User: The target is a DUF7710 domain-containing protein from Deinococcus: MNEVWIFHAEQAQLASGVFSTREQAEAWIRRHGLTGLLTSYPLDEGLYDWAVTHSPFRPKRSEHTTPTFIGRFTSAYRPHEHYRDGRPV

The starting design is a 94-residue minibinder: GRILSREELVDEFARVLEAIAEDLERAHERGESLEEALRLARERFARFRDLAEENGYEVRGLKNLTEDEIEDLLYVSGAYQNPAAYFDSITKRR

Predicted complex (target, then binder):
Amino acid sequence: MNEVWIFHAEQAQLASGVFSTREQAEAWIRRHGLTGLLTSYPLDEGLYDWAVTHSPFRPKRSEHTTPTFIGRFTSAYRPHEHYRDGRPV
Amino acid sequence: GRILSREELVDEFARVLEAIAEDLERAHERGESLEEALRLARERFARFRDLAEENGYEVRGLKNLTEDEIEDLLYVSGAYQNPAAYFDSITKRR
């Protein structure tokens, strides 16, 4: 297993579900009619580190290497799906 | 004419961000300049602004974006993760 699927509800500050497969996450989202974002995260690798290697993102400013930036980093380049009322957008 | 709800506009914004990310990913995978993908991104944002304004929102962003600002929307700002919160932060219902 090299990835997990993490769900953030639209208005939530924190994730509310972590799943080993996309299918399990989707079934849970559908069952409860959830609205939010489901994203694949690499296992044991931070998103910033993943993105520098595997996405178009490159650090260009000193801000981009600060702990605050690294700790807040997210990426649209990861596989993901937006849901509304349990259905994909 | 037809009025889109806030939720429908938010979902459209999410689709716009997805399209921009796909264009940048494709250029990156091909080893190409990002210039055309960035030009298309600005065009997509302009069309989204027009759509939101047609549906009763004043939009206070998504124009004259630099390369860095577009990339920040895709990698850092939370716009991608929570398009509803971001949409609300840059719009005002008229």
């Amino acid at each position: 297993m090299n990835e997990v699927w993490i769900f953030h509800a639209e208005q939530a500050q924190l994730a509310s579900g972590v799943f080993s497969t996309r299918e399990q996450a989707e079934a849970w989202i559908r069952r409860h009619g959830l609205t939010g974002l489901l994203t694949s995260y690499p296992l044991d690798e931070g998103l910033y580190d993943w993105a520098v290697t595997h996405s178009p993102f490159r650090p260009k400013r000193s801000e981009h290497t600060t702990p605050t930036f690294i700790g807040r980093f997210t990426s649209a380049y990861r596989p993901h799906e937006h849901y509304r009322d349990g259905r994909p957008v | 004419g037809r009025i889109l709800s806030r939720e429908e506009l938010v979902d459209e914004f999410a689709r716009v961000l997805e399209a921009i990310a796909e264009d940048l990913e494709r250029a990156h995978e091909r080893g190409e300049s990002l210039e055309e993908a960035l030009r298309l991104a600005r065009e997509r944002f302009a069309r989204f602004r027009d759509l939101a304004e047609e549906n009763g929102y004043e939009v206070r962003g998504l124009k004259n974006l630099t390369e860095d600002e577009i990339e920040d929307l895709l990698y850092v700002s939370g716009a991608y993760q929570n398009p509803a919160a971001y949409f609300d932060s840059i719009t005002k219902r008229r």

Where do they meet?

Expert: The binder's first helix runs past target Arg84, His82, His80 and Pro56. Its third helix meets target Lys60, Arg61 and the stretch from Phe69 to Ala76, while the following loop and fourth helix reach target Leu37 and Glu10. All structures and outcomes here are computed predictions, not laboratory measurements.

User: What happens with Y75H and N82D?

Expert: Predicted affinity rises sharply, making this variant the running best. In the third helix, His75 keeps tyrosine's contacts with target Phe57, Phe73 and Thr74, adds hydrogen bonding to Thr74, and reaches Ser75 and Tyr77. In the binder's loop, Asp82 bonds to the backbone of target Gln11, whereas asparagine bonded to that of Glu10. Binder Glu18 also ends up near target Glu81. The richer hydrogen bonding may help, but neither mutation can be credited alone.

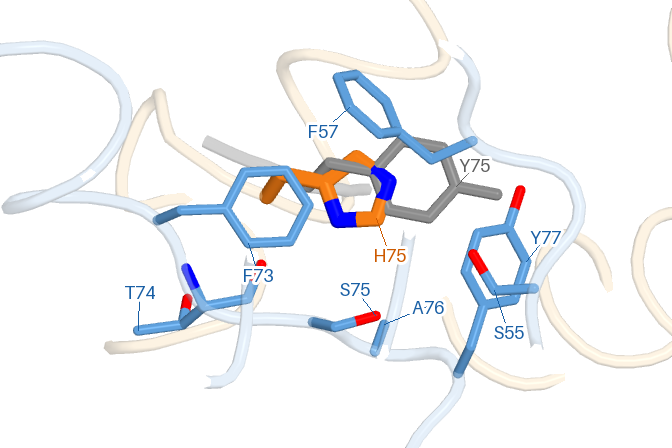
Y75H, with the old side chain gray, the new one orange, and target residues including Phe57, Phe73 and Thr74 blue. Throughout, dashed lines are the polar contacts of just the one model drawn; only those that persist from model to model count as bonds in the text.

User: And E18S on that background?

Expert: It is expected to enhance affinity and is carried forward. Serine in the first helix hydrogen-bonds to target His80 and removes the negative charge beside target Glu81, probably relieving repulsion.

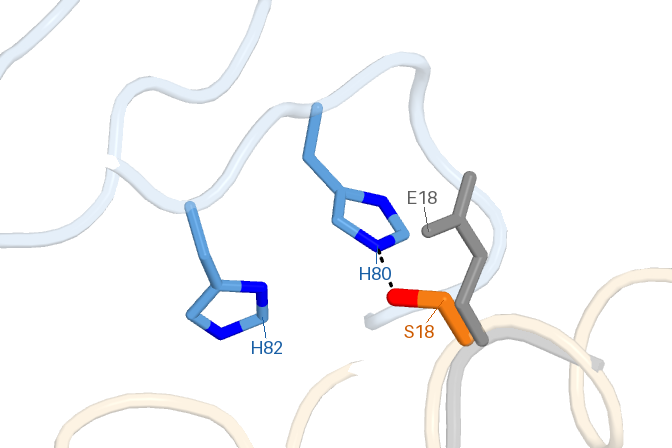
E18S beside target His80 and His82.

User: How about H28Y with H75F?

Expert: The pair is predicted to be damaging. In the first helix, Tyr28 adds contacts with target His54 and Arg58. Phe75 still lies against the target's aromatic rings and pairs with the Thr74 backbone, but loses histidine's other hydrogen bonds to that residue, a possible cause.

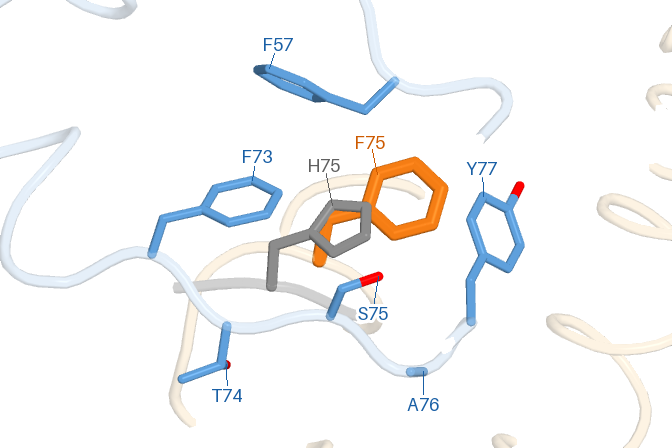
H75F among target Phe57, Phe73, Thr74 and Tyr77.

User: What does A14R do?

Expert: Predicted affinity falls steeply. Like alanine, arginine at this first-helix position rests against target His82, but it brings a positive charge near target Arg84, and binder Asp11 stops packing against that residue. Repulsion and crowding are both plausible.

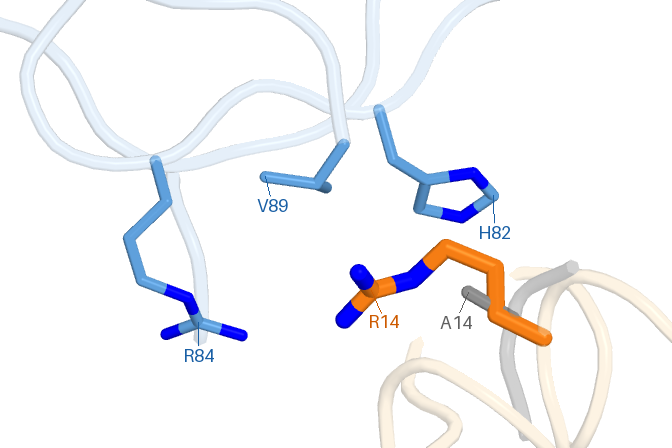
A14R near target His82, Arg84 and Val89.

User: And H75R?

Expert: This mutation is expected to reduce affinity. Arginine reaches target Phe69 but gives up Ser75, Tyr77 and the backbone pairing with Thr74. The long side chain seems to fit this target loop poorly.

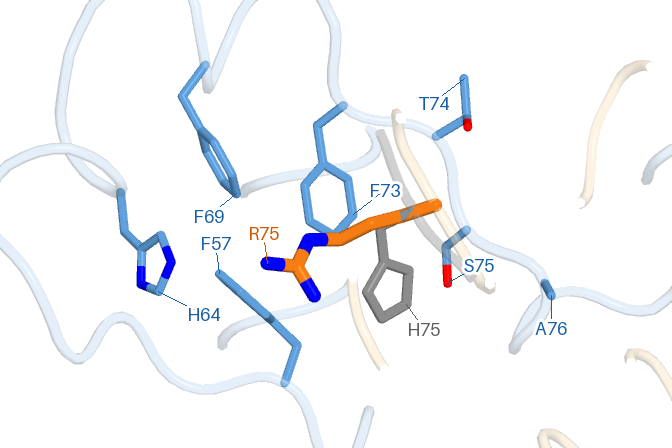
H75R with target Phe57, Phe69, Phe73 and Thr74.

User: What about E7Y plus D11F?

Expert: Together they are predicted to be severely damaging. Both first-helix acids form salt bridges with target Arg84. The aromatic replacements still touch it, and Phe11 adds target His82, but packing apparently cannot replace the charge pairing.

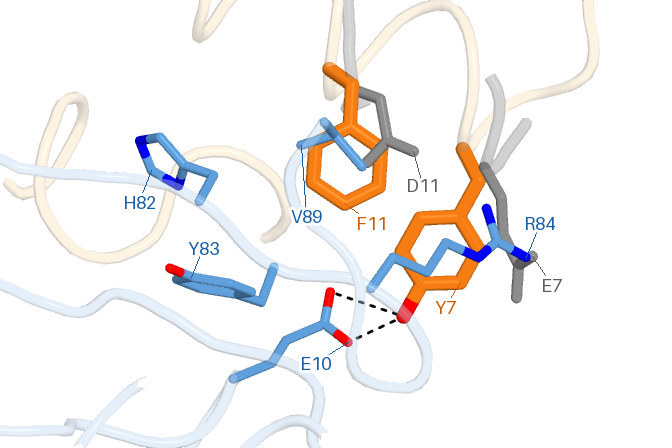
E7Y and D11F around target His82, Arg84 and Val89.

User: How does A84K fare?

Expert: It is predicted to be tolerated, leaving the running best unchanged. Either side chain at this fourth-helix position touches target Glu10. Lysine forms no salt bridge there despite its opposite charge, which may explain the lack of gain.

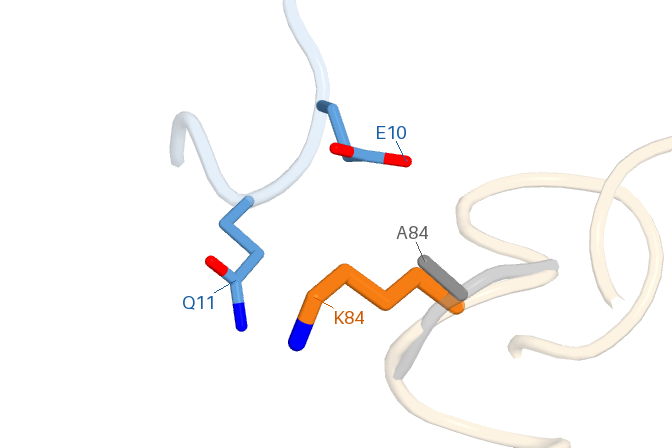
A84K beside target Glu10 and Gln11.

User: And E25F with L74D?

Expert: Predicted affinity holds about level, so neither is kept. In the first helix, Glu25 only grazes the target, whereas phenylalanine settles against its Trp50, Ser55 and Tyr77. In the third, Asp74 retains leucine's backbone bond to target Ala76 and hydrogen-bonds to Tyr77. Binder Glu71 loses its own bond to that tyrosine, so gains and losses may cancel.

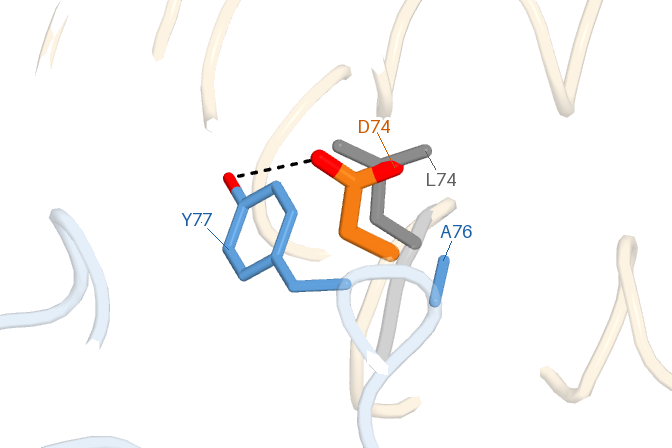
L74D next to target Ala76 and Tyr77.

User: What comes of H75S and Y80T?

Expert: This variant is predicted to be tolerated, without displacing the running best. Ser75 covers less of the target than histidine but preserves backbone bonding to target Thr74. In the binder's loop, Thr80 touches only target Ala76, dropping tyrosine's contacts with Leu37, Thr39, Ser75, His80 and His82. The contacts do not explain why this costs so little.

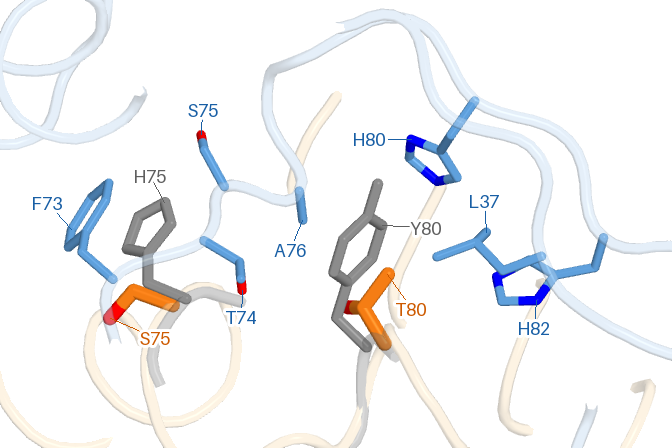
Y80T and H75S with target Leu37, Thr74, Ala76 and His80.

User: E71Q and Q81V?

Expert: Little change in affinity is expected, and neither is adopted. Gln71 in the third helix hydrogen-bonds to target Tyr77 as glutamate does, suggesting the charge is dispensable. Val81 in the loop trades glutamine's hydrogen bond to target Thr74 for nonpolar contact with Leu37.

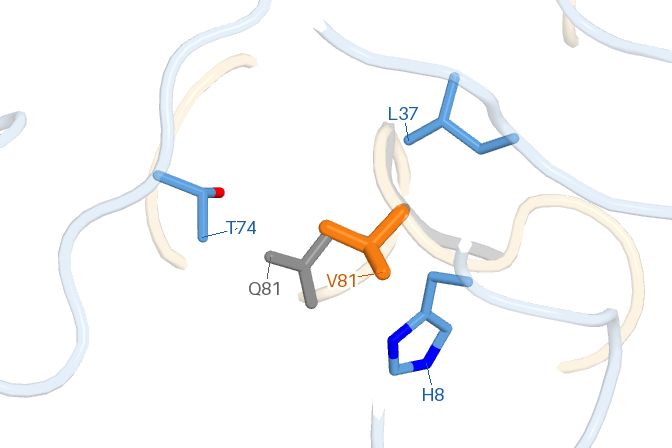
Q81V near target His8, Leu37 and Thr74.

User: What about A14H with D68W?

Expert: Predicted affinity falls. His14 touches target His82 as alanine does, but binder Tyr80 loses its backbone hydrogen bond to that residue. In the third helix, Trp68 lies against target Lys60 and Arg61 without aspartate's salt bridge to Arg61. Either mutation could be responsible.

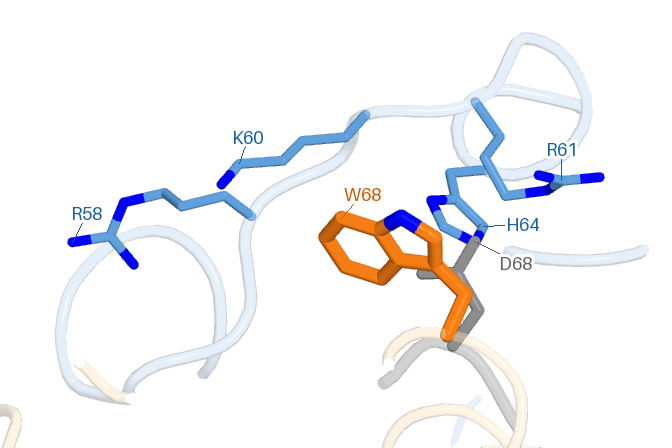
D68W beside target Lys60 and Arg61.

User: And D11F with E71L?

Expert: These are expected to reduce affinity greatly. Phe11 keeps contact with target Val89 but loses Arg84, while Leu71 only brushes target Tyr77, to which glutamate hydrogen-bonds. Both variants containing D11F suffer heavily, which casts suspicion on the lost salt bridge without isolating it.

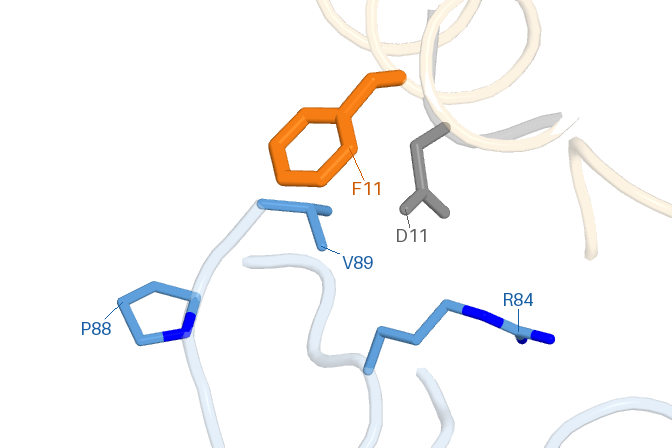
D11F with target Arg84, Pro88 and Val89.

User: What does H75N do?

Expert: It is predicted to be tolerated, and histidine stays. Asparagine no longer leans on target Phe57 or Tyr77, but keeps the backbone bonds to Thr74 and hydrogen-bonds to target Ser75. A compact polar fit appears to matter more here than extensive packing.

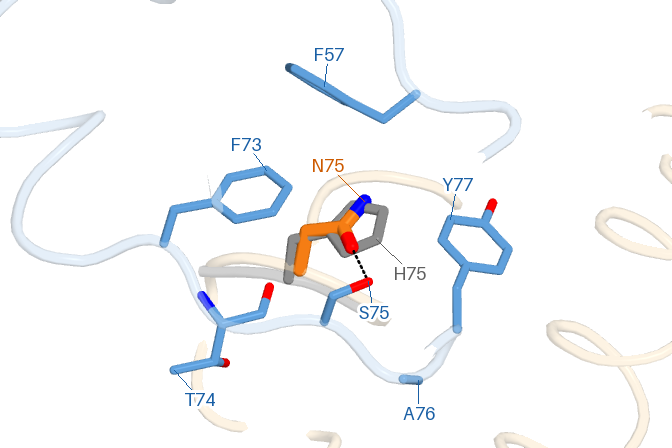
H75N among target Phe73, Thr74 and Ser75.

User: And A14S?

Expert: Predicted affinity barely moves, so alanine remains. Serine makes the same contact with target His82. Set beside the arginine and histidine variants, this suggests the position suits a small residue.

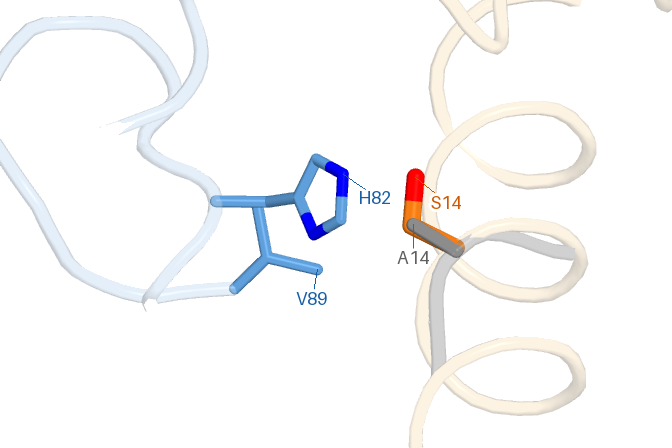
A14S near target His82 and Val89.

User: How about D11T?

Expert: The mutation is predicted to be damaging. Threonine still touches target Val89 but loses aspartate's packing and salt bridge with Arg84. As a lone change, it gives more direct support for an acid at binder position 11.

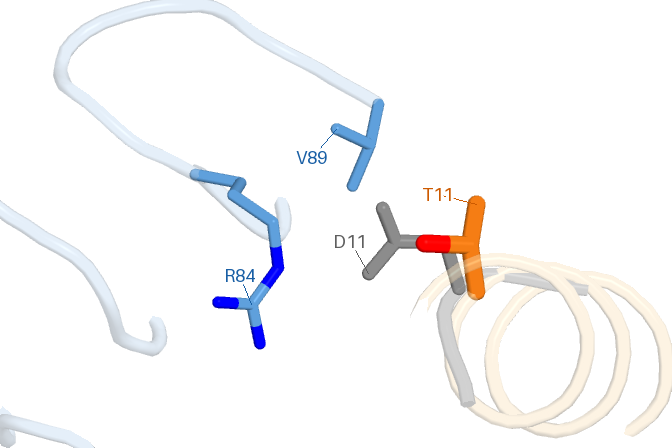
D11T beside target Arg84 and Val89.

User: What happens with F45L?

Expert: It is predicted to be advantageous and joins the running best. Neither side chain at this second-helix position makes lasting contact with the target. Elsewhere, binder Tyr80 gains packing against target His82, and binder Gln81 shifts from target Thr74 to His8. Binder Asp82 also loses its close charge opposition with target Glu10. Repacking within the binder may reposition this loop.

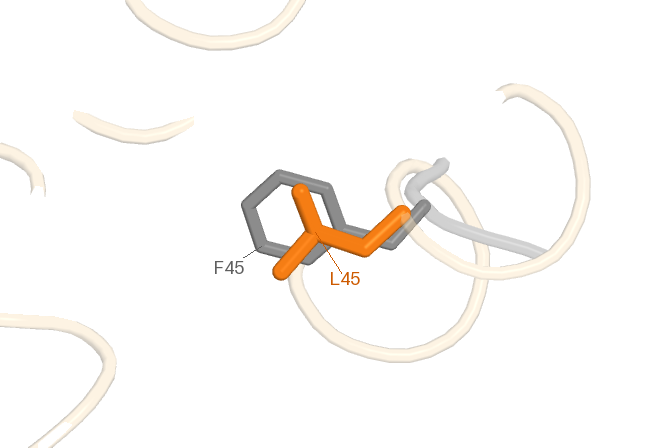
F45L, with no target residue close enough to be drawn.

User: And H28Y alone on that background?

Expert: Affinity is expected to stay about the same, so it is not kept. Tyrosine retains histidine's contacts with target Ser55 and Pro56, adding His54 and a hydrogen bond to the Thr53 backbone. This points toward H75F as the liability in the earlier pair, although the backgrounds differ.

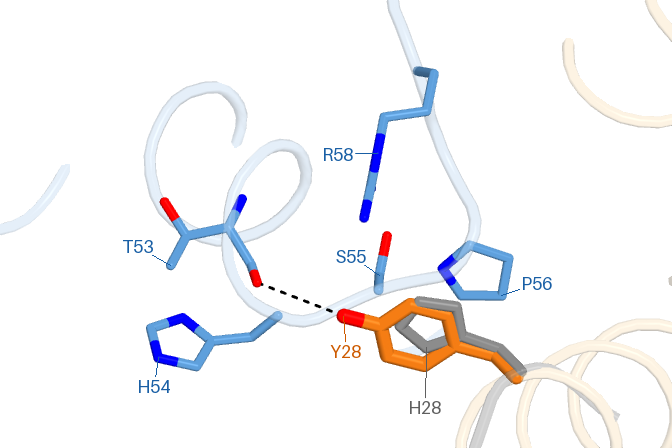
H28Y along target Thr53, His54, Ser55 and Pro56.

User: What about D82R?

Expert: The charge reversal is predicted to be tolerated, with no change to the running best. Arginine still touches target Glu10 and bonds to the backbone of Ala12 instead of Gln11. No salt bridge appears, and binder Gln81 loses target His8, perhaps offsetting new hydrogen bonds from the binder's backbone to target Glu10.

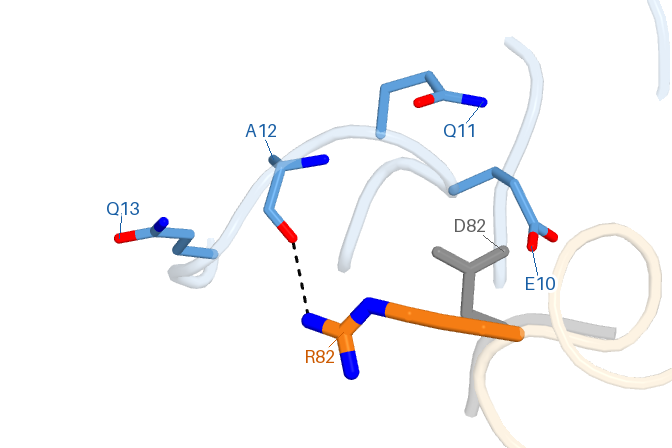
D82R near target Glu10, Gln11 and Ala12.

User: Which design is best overall?

Expert: The variant carrying E18S, F45L, Y75H and N82D, whose predicted affinity is far above that of the start and whose interface is modelled with confidence: GRILSREELVDEFARVLSAIAEDLERAHERGESLEEALRLARERLARFRDLAEENGYEVRGLKNLTEDEIEDLLHVSGAYQDPAAYFDSITKRR

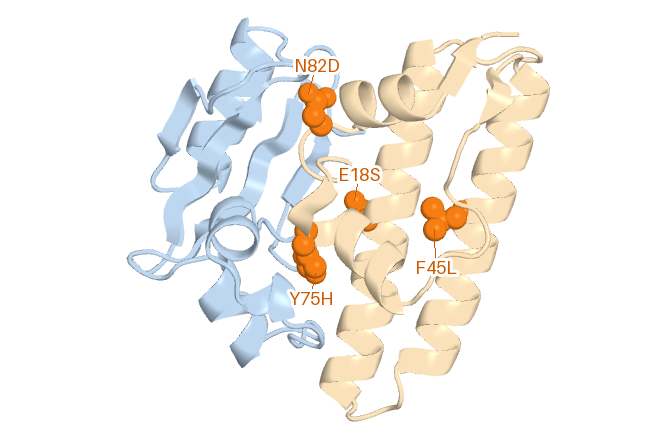
The whole final complex, with the target pale blue, the binder pale orange, and side chains that differ from the start as orange spheres.

User: What does this target want from a binder?

Expert: The predictions favor acids facing its basic residues. The clearest case is binder Asp11 against target Arg84. Binder Glu7 and Asp68 pair with target Arg84 and Arg61 respectively, though neither is tested alone.

At binder position 75, they favor a compact polar residue such as histidine or asparagine, with backbone pairing to target Thr74 intact. Along the first helix, they prefer alanine or serine at 14 against target His82, and serine over glutamate at 18 beside target His80. Away from the interface, leucine is preferred to phenylalanine at 45. Binder positions 28, 82 and 84 accept the substitutions tried, and extra contacts alone do not ensure a predicted gain.

The changes to avoid, by these predictions, are removing the acid at binder position 11, placing arginine at 14 near target Arg84, and putting arginine or probably phenylalanine at 75.